Side-chain replacements in a minibinder against a DUF3240 protein

The target was a DUF3240 domain-containing protein from a Gammaproteobacteria bacterium. Its site comprised two helical stretches and an adjoining loop, with several acidic side chains surrounding a pair of aromatic ones.

Target sequence: MSDTELTLLSLVVSPMIEDSLVDWLLARDEVPGFTSAAVNGHGSSAHSMSLAEQVSGRRRQVLFQLHLPALQAQSLVTALKRDFGDSGIHYWLVPLLACGHL

Starting 86-residue minibinder: MTFEEFKEIFENGSAEELEAVAQSFIESQDPESIELLRKVVNFALARGVDPEPARRAGREILEKGRATPEAIEAFFEAIMAFRRAQ

Predicted complex (target, then binder):
């Protein structure tokens, strides 16, 4: 596993924890910045949906994205598990081929 | 107390048990207790507990490393209100 490889961390979270997660991310020195977007979740986990969401078949969620070195991304996931355990956050990591500013 | 024990009290505990948990956090905010309280705040938010007192307690922990008794009391009152509405 390369310690110089940049990794995209994506987090899909309930809107109910969005502001807490923003506060948490902004308090961390290793977080270089992030973007967020309102998204609709489709599919499987009916037990976490409101009645209105169950009727519509979609769950309102927020997607957060940030990229940082692979070891720091792994460390951040460990910290998220510690502080946001059982909060319904779904995450994935993707190695980046390149990133930069134009 | 463990996070699993808290979850049982959150789901099934009496008002007296919830008040005792609040008092325990007010009286003891060593690093392990603060770690648990941080997790408890985010757990409750995810369940739909009133975000205002929960976020206030969480921000105090982030900014100052501890929560005031007033913030803890308001947060646990919000948990009890959430439970009554169920």
């Amino acid at each position: 596993m390369s310690d110089t490889e940049l990794t995209l961390l994506s987090l899909v979270v309930s809107p109910m924890i969005e502001d807490s997660l923003v506060d948490w991310l902004l308090a961390r020195d290793e977080v270089p910045g992030f973007t967020s977007a309102a998204v609709n979740g489709h599919g499987s986990s009916a037990h976490s949906m409101s009645l209105a969401e169950q009727v519509s078949g979609r769950r309102r969620q927020v997607l957060f994205q940030l990229h940082l070195p692979a070891l720091q991304a792994q460390s951040l996931v460990t910290a998220l598990k510690r502080d946001f355990g059982d909060s319904g956050i779904h995450y994935w990591l993707v190695p980046l081929l390149a990133c930069g500013h134009l | 107390m463990t996070f699993e024990e808290f979850k049982e009290i959150f789901e099934n505990g009496s008002a007296e048990e919830l008040e005792a948990v609040a008092q325990s956090f007010i009286e003891s905010q060593d690093p392990e207790s603060i770690e648990l309280l941080r997790k408890v705040v985010n757990f409750a938010l995810a369940r739909g507990v009133d975000p205002e007192p929960a976020r206030r307690a969480g921000r105090e922990i982030l900014e100052k490393g501890r929560a005031t008794p007033e913030a803890i009391e308001a947060f646990f009152e919000a948990i009890m209100a959430f439970r009554r509405a169920q």

All structures and effects on binding described here were computed rather than measured.

In the starting model, the binder's third helix lay against the target from Arg82 to Ser87, with binder Asn42 also reaching target Ser20. From the first helix, Phe3 and Lys7 met target Asp86. From the fourth, Arg55 and Arg59 faced the acidic patch of target Asp19 and Asp23, while Leu62 rested on target Asp23 and Trp24.

Consider first R47H+R55Q. Relative to the starting design, predicted affinity was greatly lowered. Binder Arg47 had hydrogen-bonded to the backbone of target Asp86, and Arg55 had formed salt bridges with target Asp19 and Asp23. The shorter histidine and glutamine only grazed the target, and binder Arg59 no longer packed against Asp23. Either replacement could have caused the loss, and neither was kept.

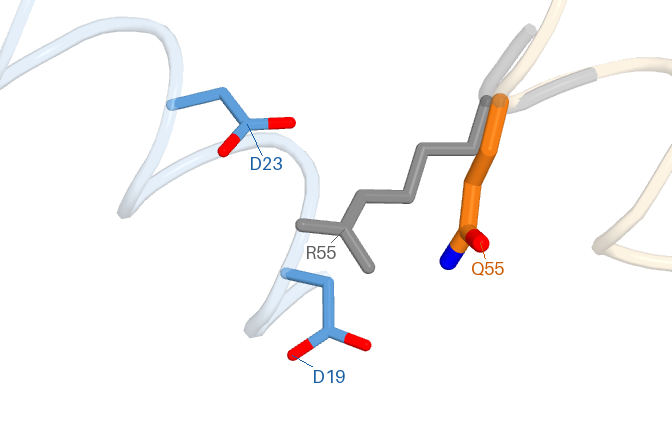
R55Q beside target Asp19 and Asp23, with the old side chain gray, the new one orange and target residues blue. The close-ups each come from a single predicted structure, whose polar contacts are dashed; only those that persist from model to model count as bonds in the text.

The binder was next modified through K39R+V40A, and its predicted affinity rose. Lys39 had leaned on target Arg82, whereas arginine lay against target Asp83 and Gly85 and formed a salt bridge with Asp86. Position 40 made no lasting target contact either way, so the arginine seemed the likelier contributor, although it was not tested alone. Both replacements were carried forward.

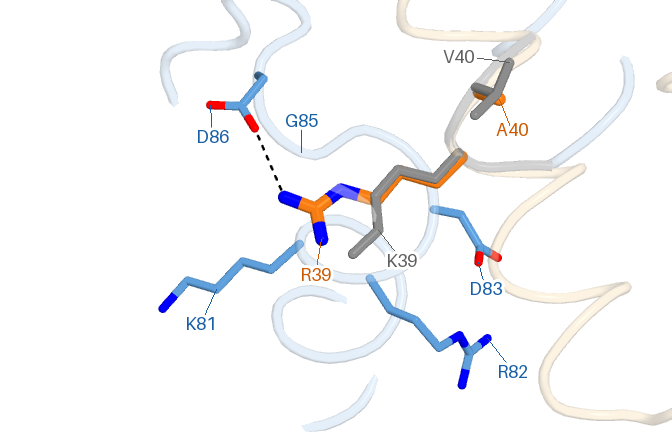
K39R+V40A, with target Lys81, Arg82, Asp83, Gly85 and Asp86.

The effect of R38L was to improve modelled binding over the best design so far. Binder Arg38 had formed a salt bridge with target Asp83 but also sat near the positive charge of target Arg82. Leucine kept the packing on Asp83 without either charge interaction, suggesting that this position needed packing more than an ion pair. Leu38 was adopted.

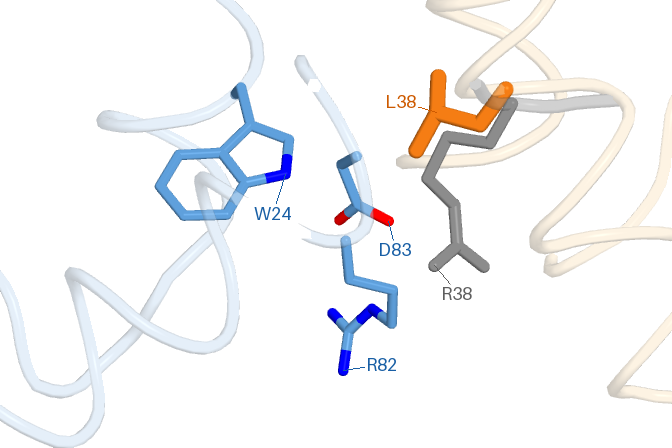
R38L, with target Trp24, Arg82 and Asp83.

The next trial examined K7Y+R39Y+A46V+R55M. Predicted binding was severely diminished. The replacements removed the binder charges that had paired with target Asp86, Asp19 and Asp23, a plausible cause. The variant could not be placed reliably on the target, so its new contacts were unknown.

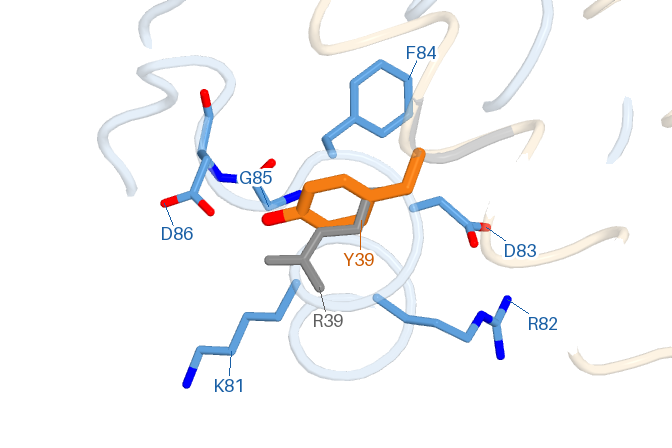
R39Y laid onto the earlier design's pose, with target Lys81 through Asp86.

Consider A46V by itself. Computed affinity was lower than for the best design so far. Binder Ala46 had rested against target Ser87, and valine kept that contact while adding target Ile17. The extra contact did not explain the decline, though a branched side chain may have fitted poorly so close to the target.

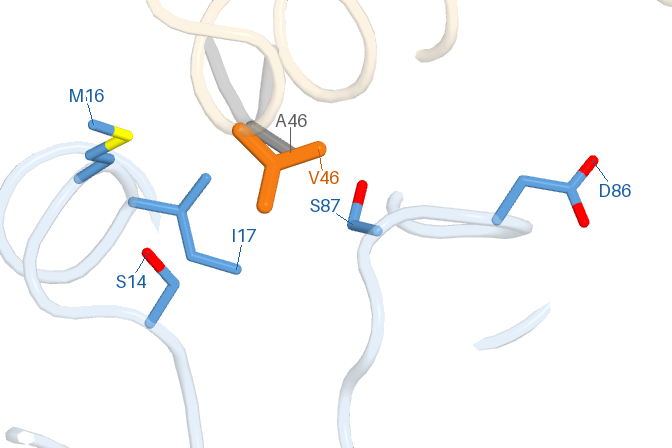
A46V, with target Met16, Ile17, Asp86 and Ser87.

With E35R+L36A+L38F+A57V, the binder's predicted affinity rose. Where Leu38 had met only target Asp83, phenylalanine also reached target Trp24 and Phe84, an attractive setting for an aromatic ring. Arg35 stayed against target Arg82 despite their like charges, and positions 36 and 57 had no steady contact with the target. Elsewhere, binder Phe43 gained a backbone hydrogen bond to target Ser87, while Arg59 lost its packing on target Asp23. The aromatic packing was a plausible explanation, but no replacement was isolated, and all four were carried forward.

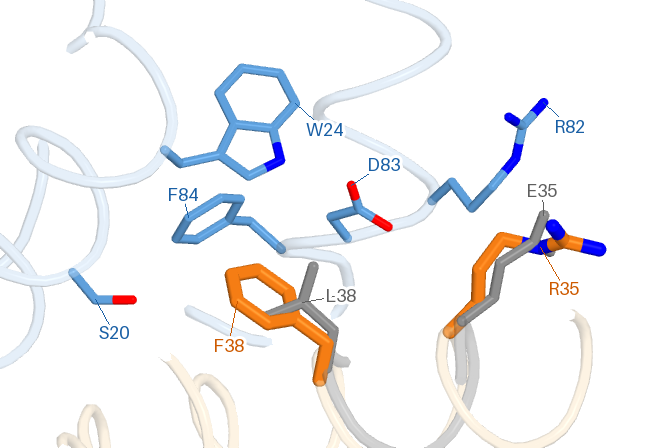
L38F and E35R, with target Trp24, Arg82, Asp83 and Phe84.

The effect of N42I was to reduce modelled binding. Binder Asn42 had hydrogen-bonded to target Ser20 and the backbone of Asp83, made a backbone hydrogen bond with Ser87, and touched Phe84. Isoleucine, whose side chain cannot hydrogen-bond, retained only the Phe84 contact. Binder Arg39 and Phe43 also lost hydrogen bonds, suggesting that the amide helped seat this part of the helix.

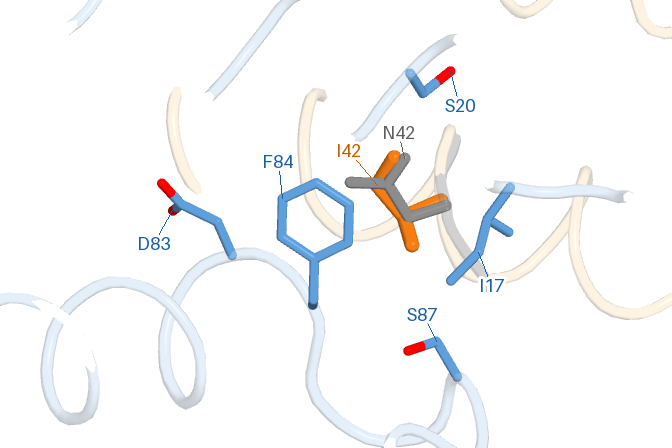
N42I, with target Ser20, Asp83, Phe84 and Ser87.

The following trial examined F3L+F38Y+R55P+R59K. Predicted binding was sharply diminished. In the binder, Tyr38 kept the phenylalanine's partners, Leu3 touched target Gly85 as well as Asp86, and position 59 remained marginal. Pro55, however, gave up the salt bridges to target Asp19 and Asp23, and proline can also distort a helix. That change and the loss of binder Arg39's bridge to target Asp86 were the likeliest causes.

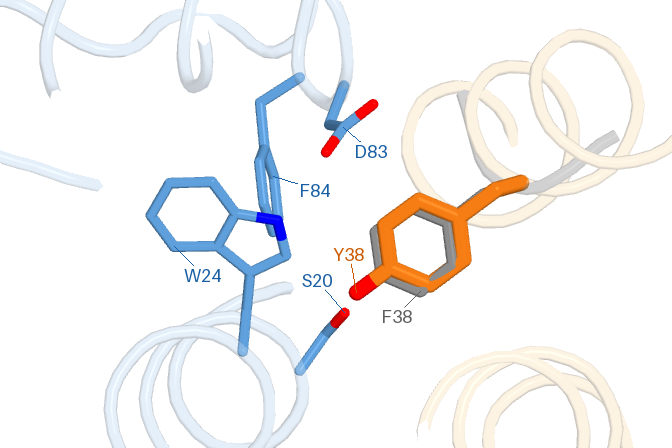
F38Y, with target Ser20, Trp24, Asp83 and Phe84.

Consider R39H+N42S+L45A+A46L. Predicted affinity fell far below that of the best design so far, and no dependable binding arrangement emerged. Binder Leu45 had only brushed the target, but Arg39 and Asn42 had supplied much of the polar network around target Asp83 to Ser87. Shortening both while enlarging Ala46 may have unseated the third helix.

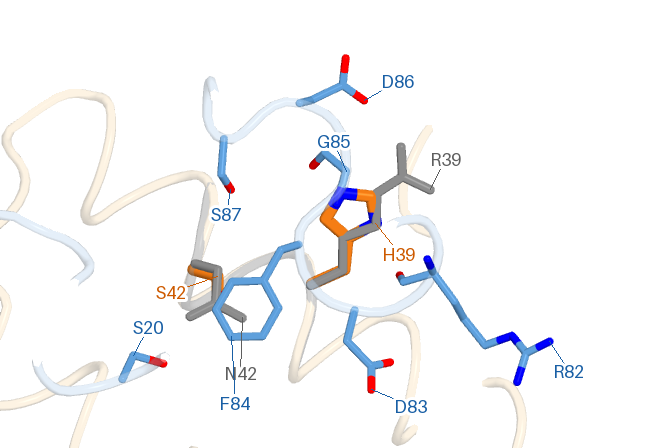
R39H and N42S laid onto the earlier design's pose, with target Ser20 and Arg82 through Ser87.

When the binder was modified through N42S alone, its computed affinity fell. Serine preserved the contacts with target Asp83, Phe84 and Ser87, even adding a hydrogen bond to Ser87, but no longer bonded to Ser20. As with isoleucine, binder Arg39 and Phe43 lost their hydrogen bonds to target Gly85 and Ser87. Position 42 apparently needed asparagine's reach as well as its polarity.

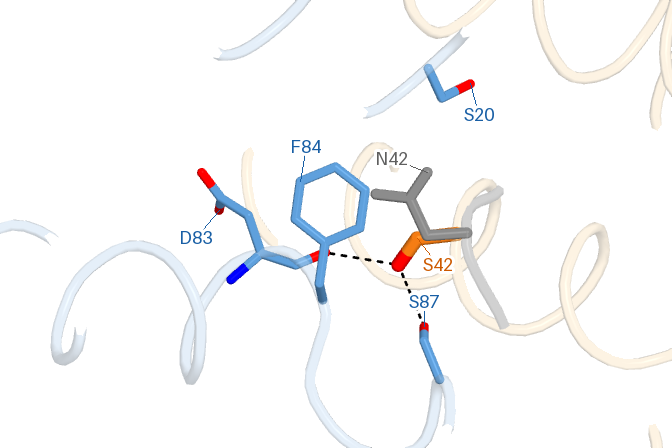
N42S, with target Ser20, Asp83, Phe84 and Ser87.

The effect of R35Y was weaker predicted binding. Tyrosine still lay against target Arg82 and removed the like-charge pairing, which might have been expected to help. However, the same hydrogen bonds from binder Arg39 and Phe43 disappeared, perhaps outweighing both that relief and a salt bridge gained between binder Arg59 and target Asp23.

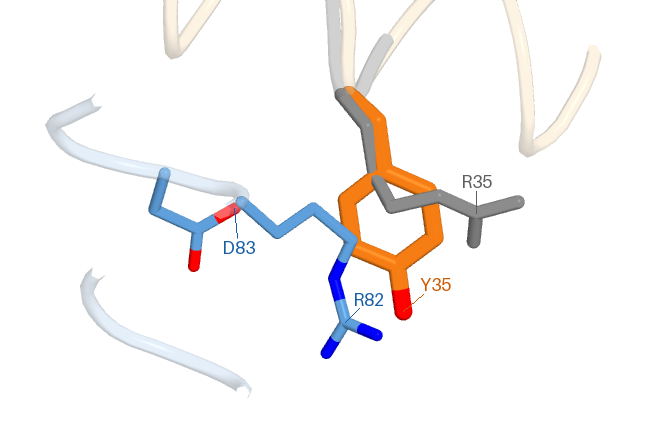
R35Y, with target Arg82 and Asp83.

Next examined was R55K+R59N. Modelled binding was diminished. Binder Lys55 kept the salt bridge to target Asp19 but lost the packing there and the bridge to Asp23, while position 59 only skimmed Asp23 before and after. This pointed to position 55, where arginine's broad guanidinium group could probably span two carboxylates better than lysine's amine.

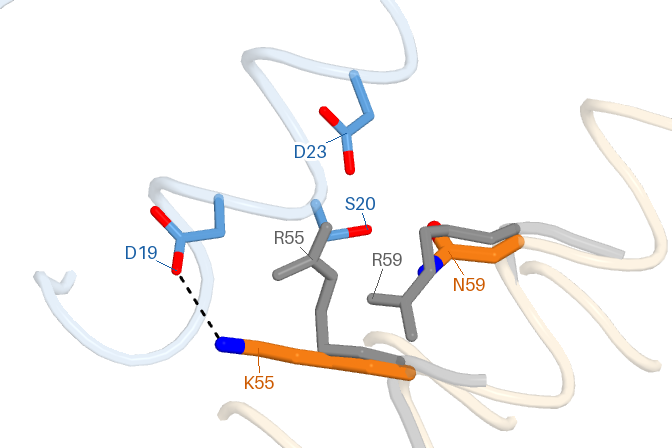
R55K+R59N, with target Asp19, Ser20 and Asp23.

Consider R39S+A46Q+R47P+R59Q. Against the best design so far, predicted affinity was greatly lowered. The binder's placement was too uncertain to read new contacts. Its Arg39 and Arg47 had both held target Asp86, and removing them while putting a proline into the third helix plausibly undermined the grip on that loop.

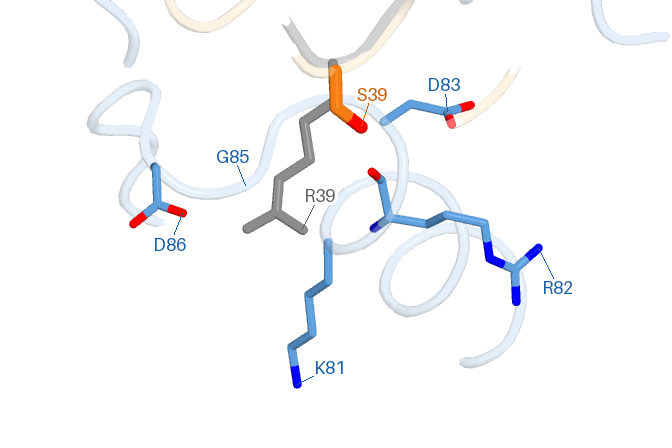
R39S laid onto the earlier design's pose, with target Arg82, Asp83, Gly85 and Asp86.

The binder was then altered through F38N+R39W+G48F+R55N, and its computed affinity fell steeply. The replacements took away the ring facing target Trp24 and Phe84 and the arginines serving both acidic patches, and added bulk to a binder loop near target Met16. Without a trustworthy model of the complex, their contributions could not be separated.

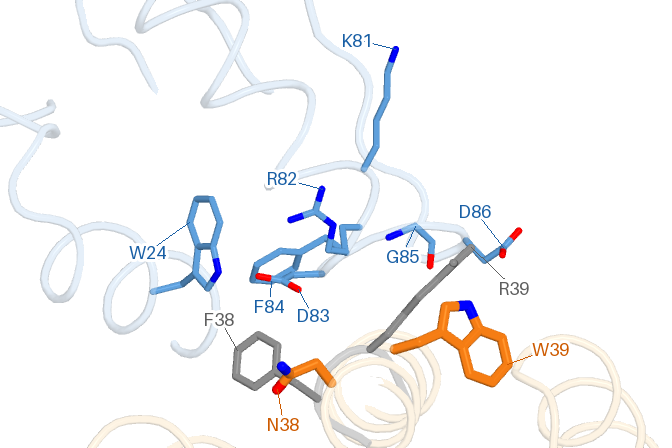
R39W and F38N laid onto the earlier design's pose, with target Trp24 and Lys81 through Asp86.

The effect of K7E+R39E+A46M+R47Y was a large reduction in predicted binding. Binder Lys7 and Arg39 had both formed salt bridges with target Asp86, and Arg47 had bonded to its backbone. Glutamates at 7 and 39 would be expected to repel that aspartate, although the variant had no reliable fit in which to check this.

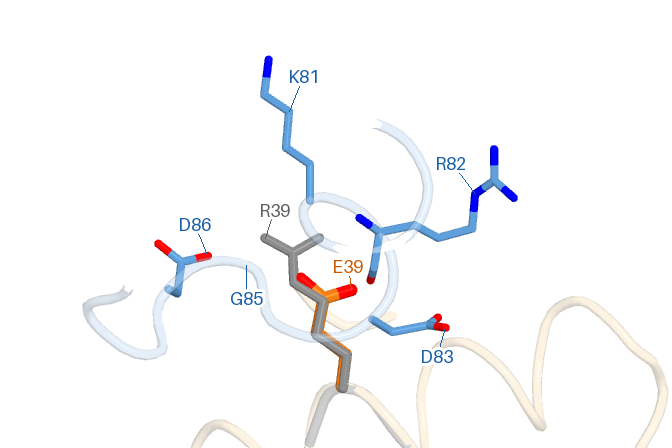
R39E laid onto the earlier design's pose, with target Arg82, Asp83, Gly85 and Asp86.

Another trial examined R35K+L45M. Predicted binding was diminished. Binder Lys35 still touched target Arg82, and Met45, like leucine, only brushed target Met16, Ile17 and Ser20. Binder Pro51 gained packing on Met16, and Arg59 a salt bridge to target Asp23, so the contacts did not account for the decline.

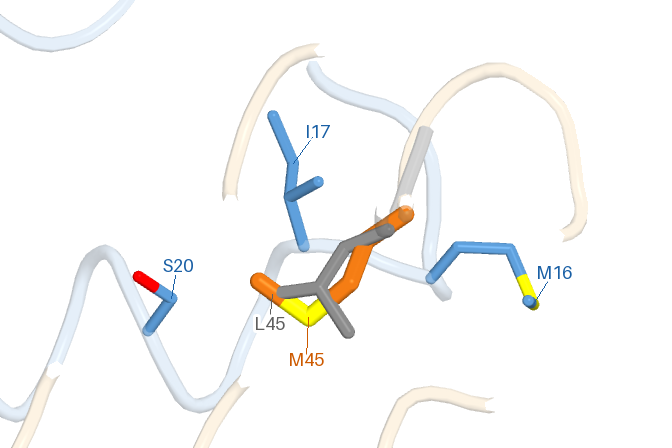
L45M, with target Met16, Ile17 and Ser20.

The best design overall came from the sixth trial and carried E35R+L36A+R38F+K39R+V40A+A57V relative to the start. Its predicted binding was far better than the starting design's, and its interface was modelled with confidence.

Final sequence: MTFEEFKEIFENGSAEELEAVAQSFIESQDPESIRALFRAVNFALARGVDPEPARRVGREILEKGRATPEAIEAFFEAIMAFRRAQ

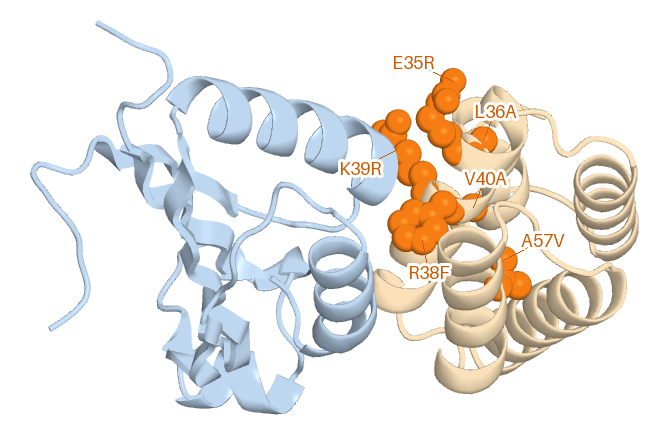
The whole final complex, with the target pale blue, the binder pale orange and side chains that differ from the start as orange spheres.

Taken together, the predictions favored a binder with a packed centre and positive charges at either side. At binder position 38, leucine did better than arginine, and the best design had phenylalanine against target Trp24, Asp83 and Phe84. Beside it, Asn42 linked target Ser20 to the Asp83 backbone. Binder Lys7, Arg39 and Arg47 held target Asp86, with Phe3 and Phe43 packed around it. On the other side, binder Arg55 spanned target Asp19 and Asp23, and Leu62 offered a nonpolar surface to target Trp24.

The predictions also favored a small alanine over valine at binder position 46 and, for less clear reasons, arginine over tyrosine at 35. They went against shortening Asn42 or making it nonpolar, and against combinations that removed the arginines at 39, 47 or 55, placed acids near target Asp86, or put proline into the contacting helices.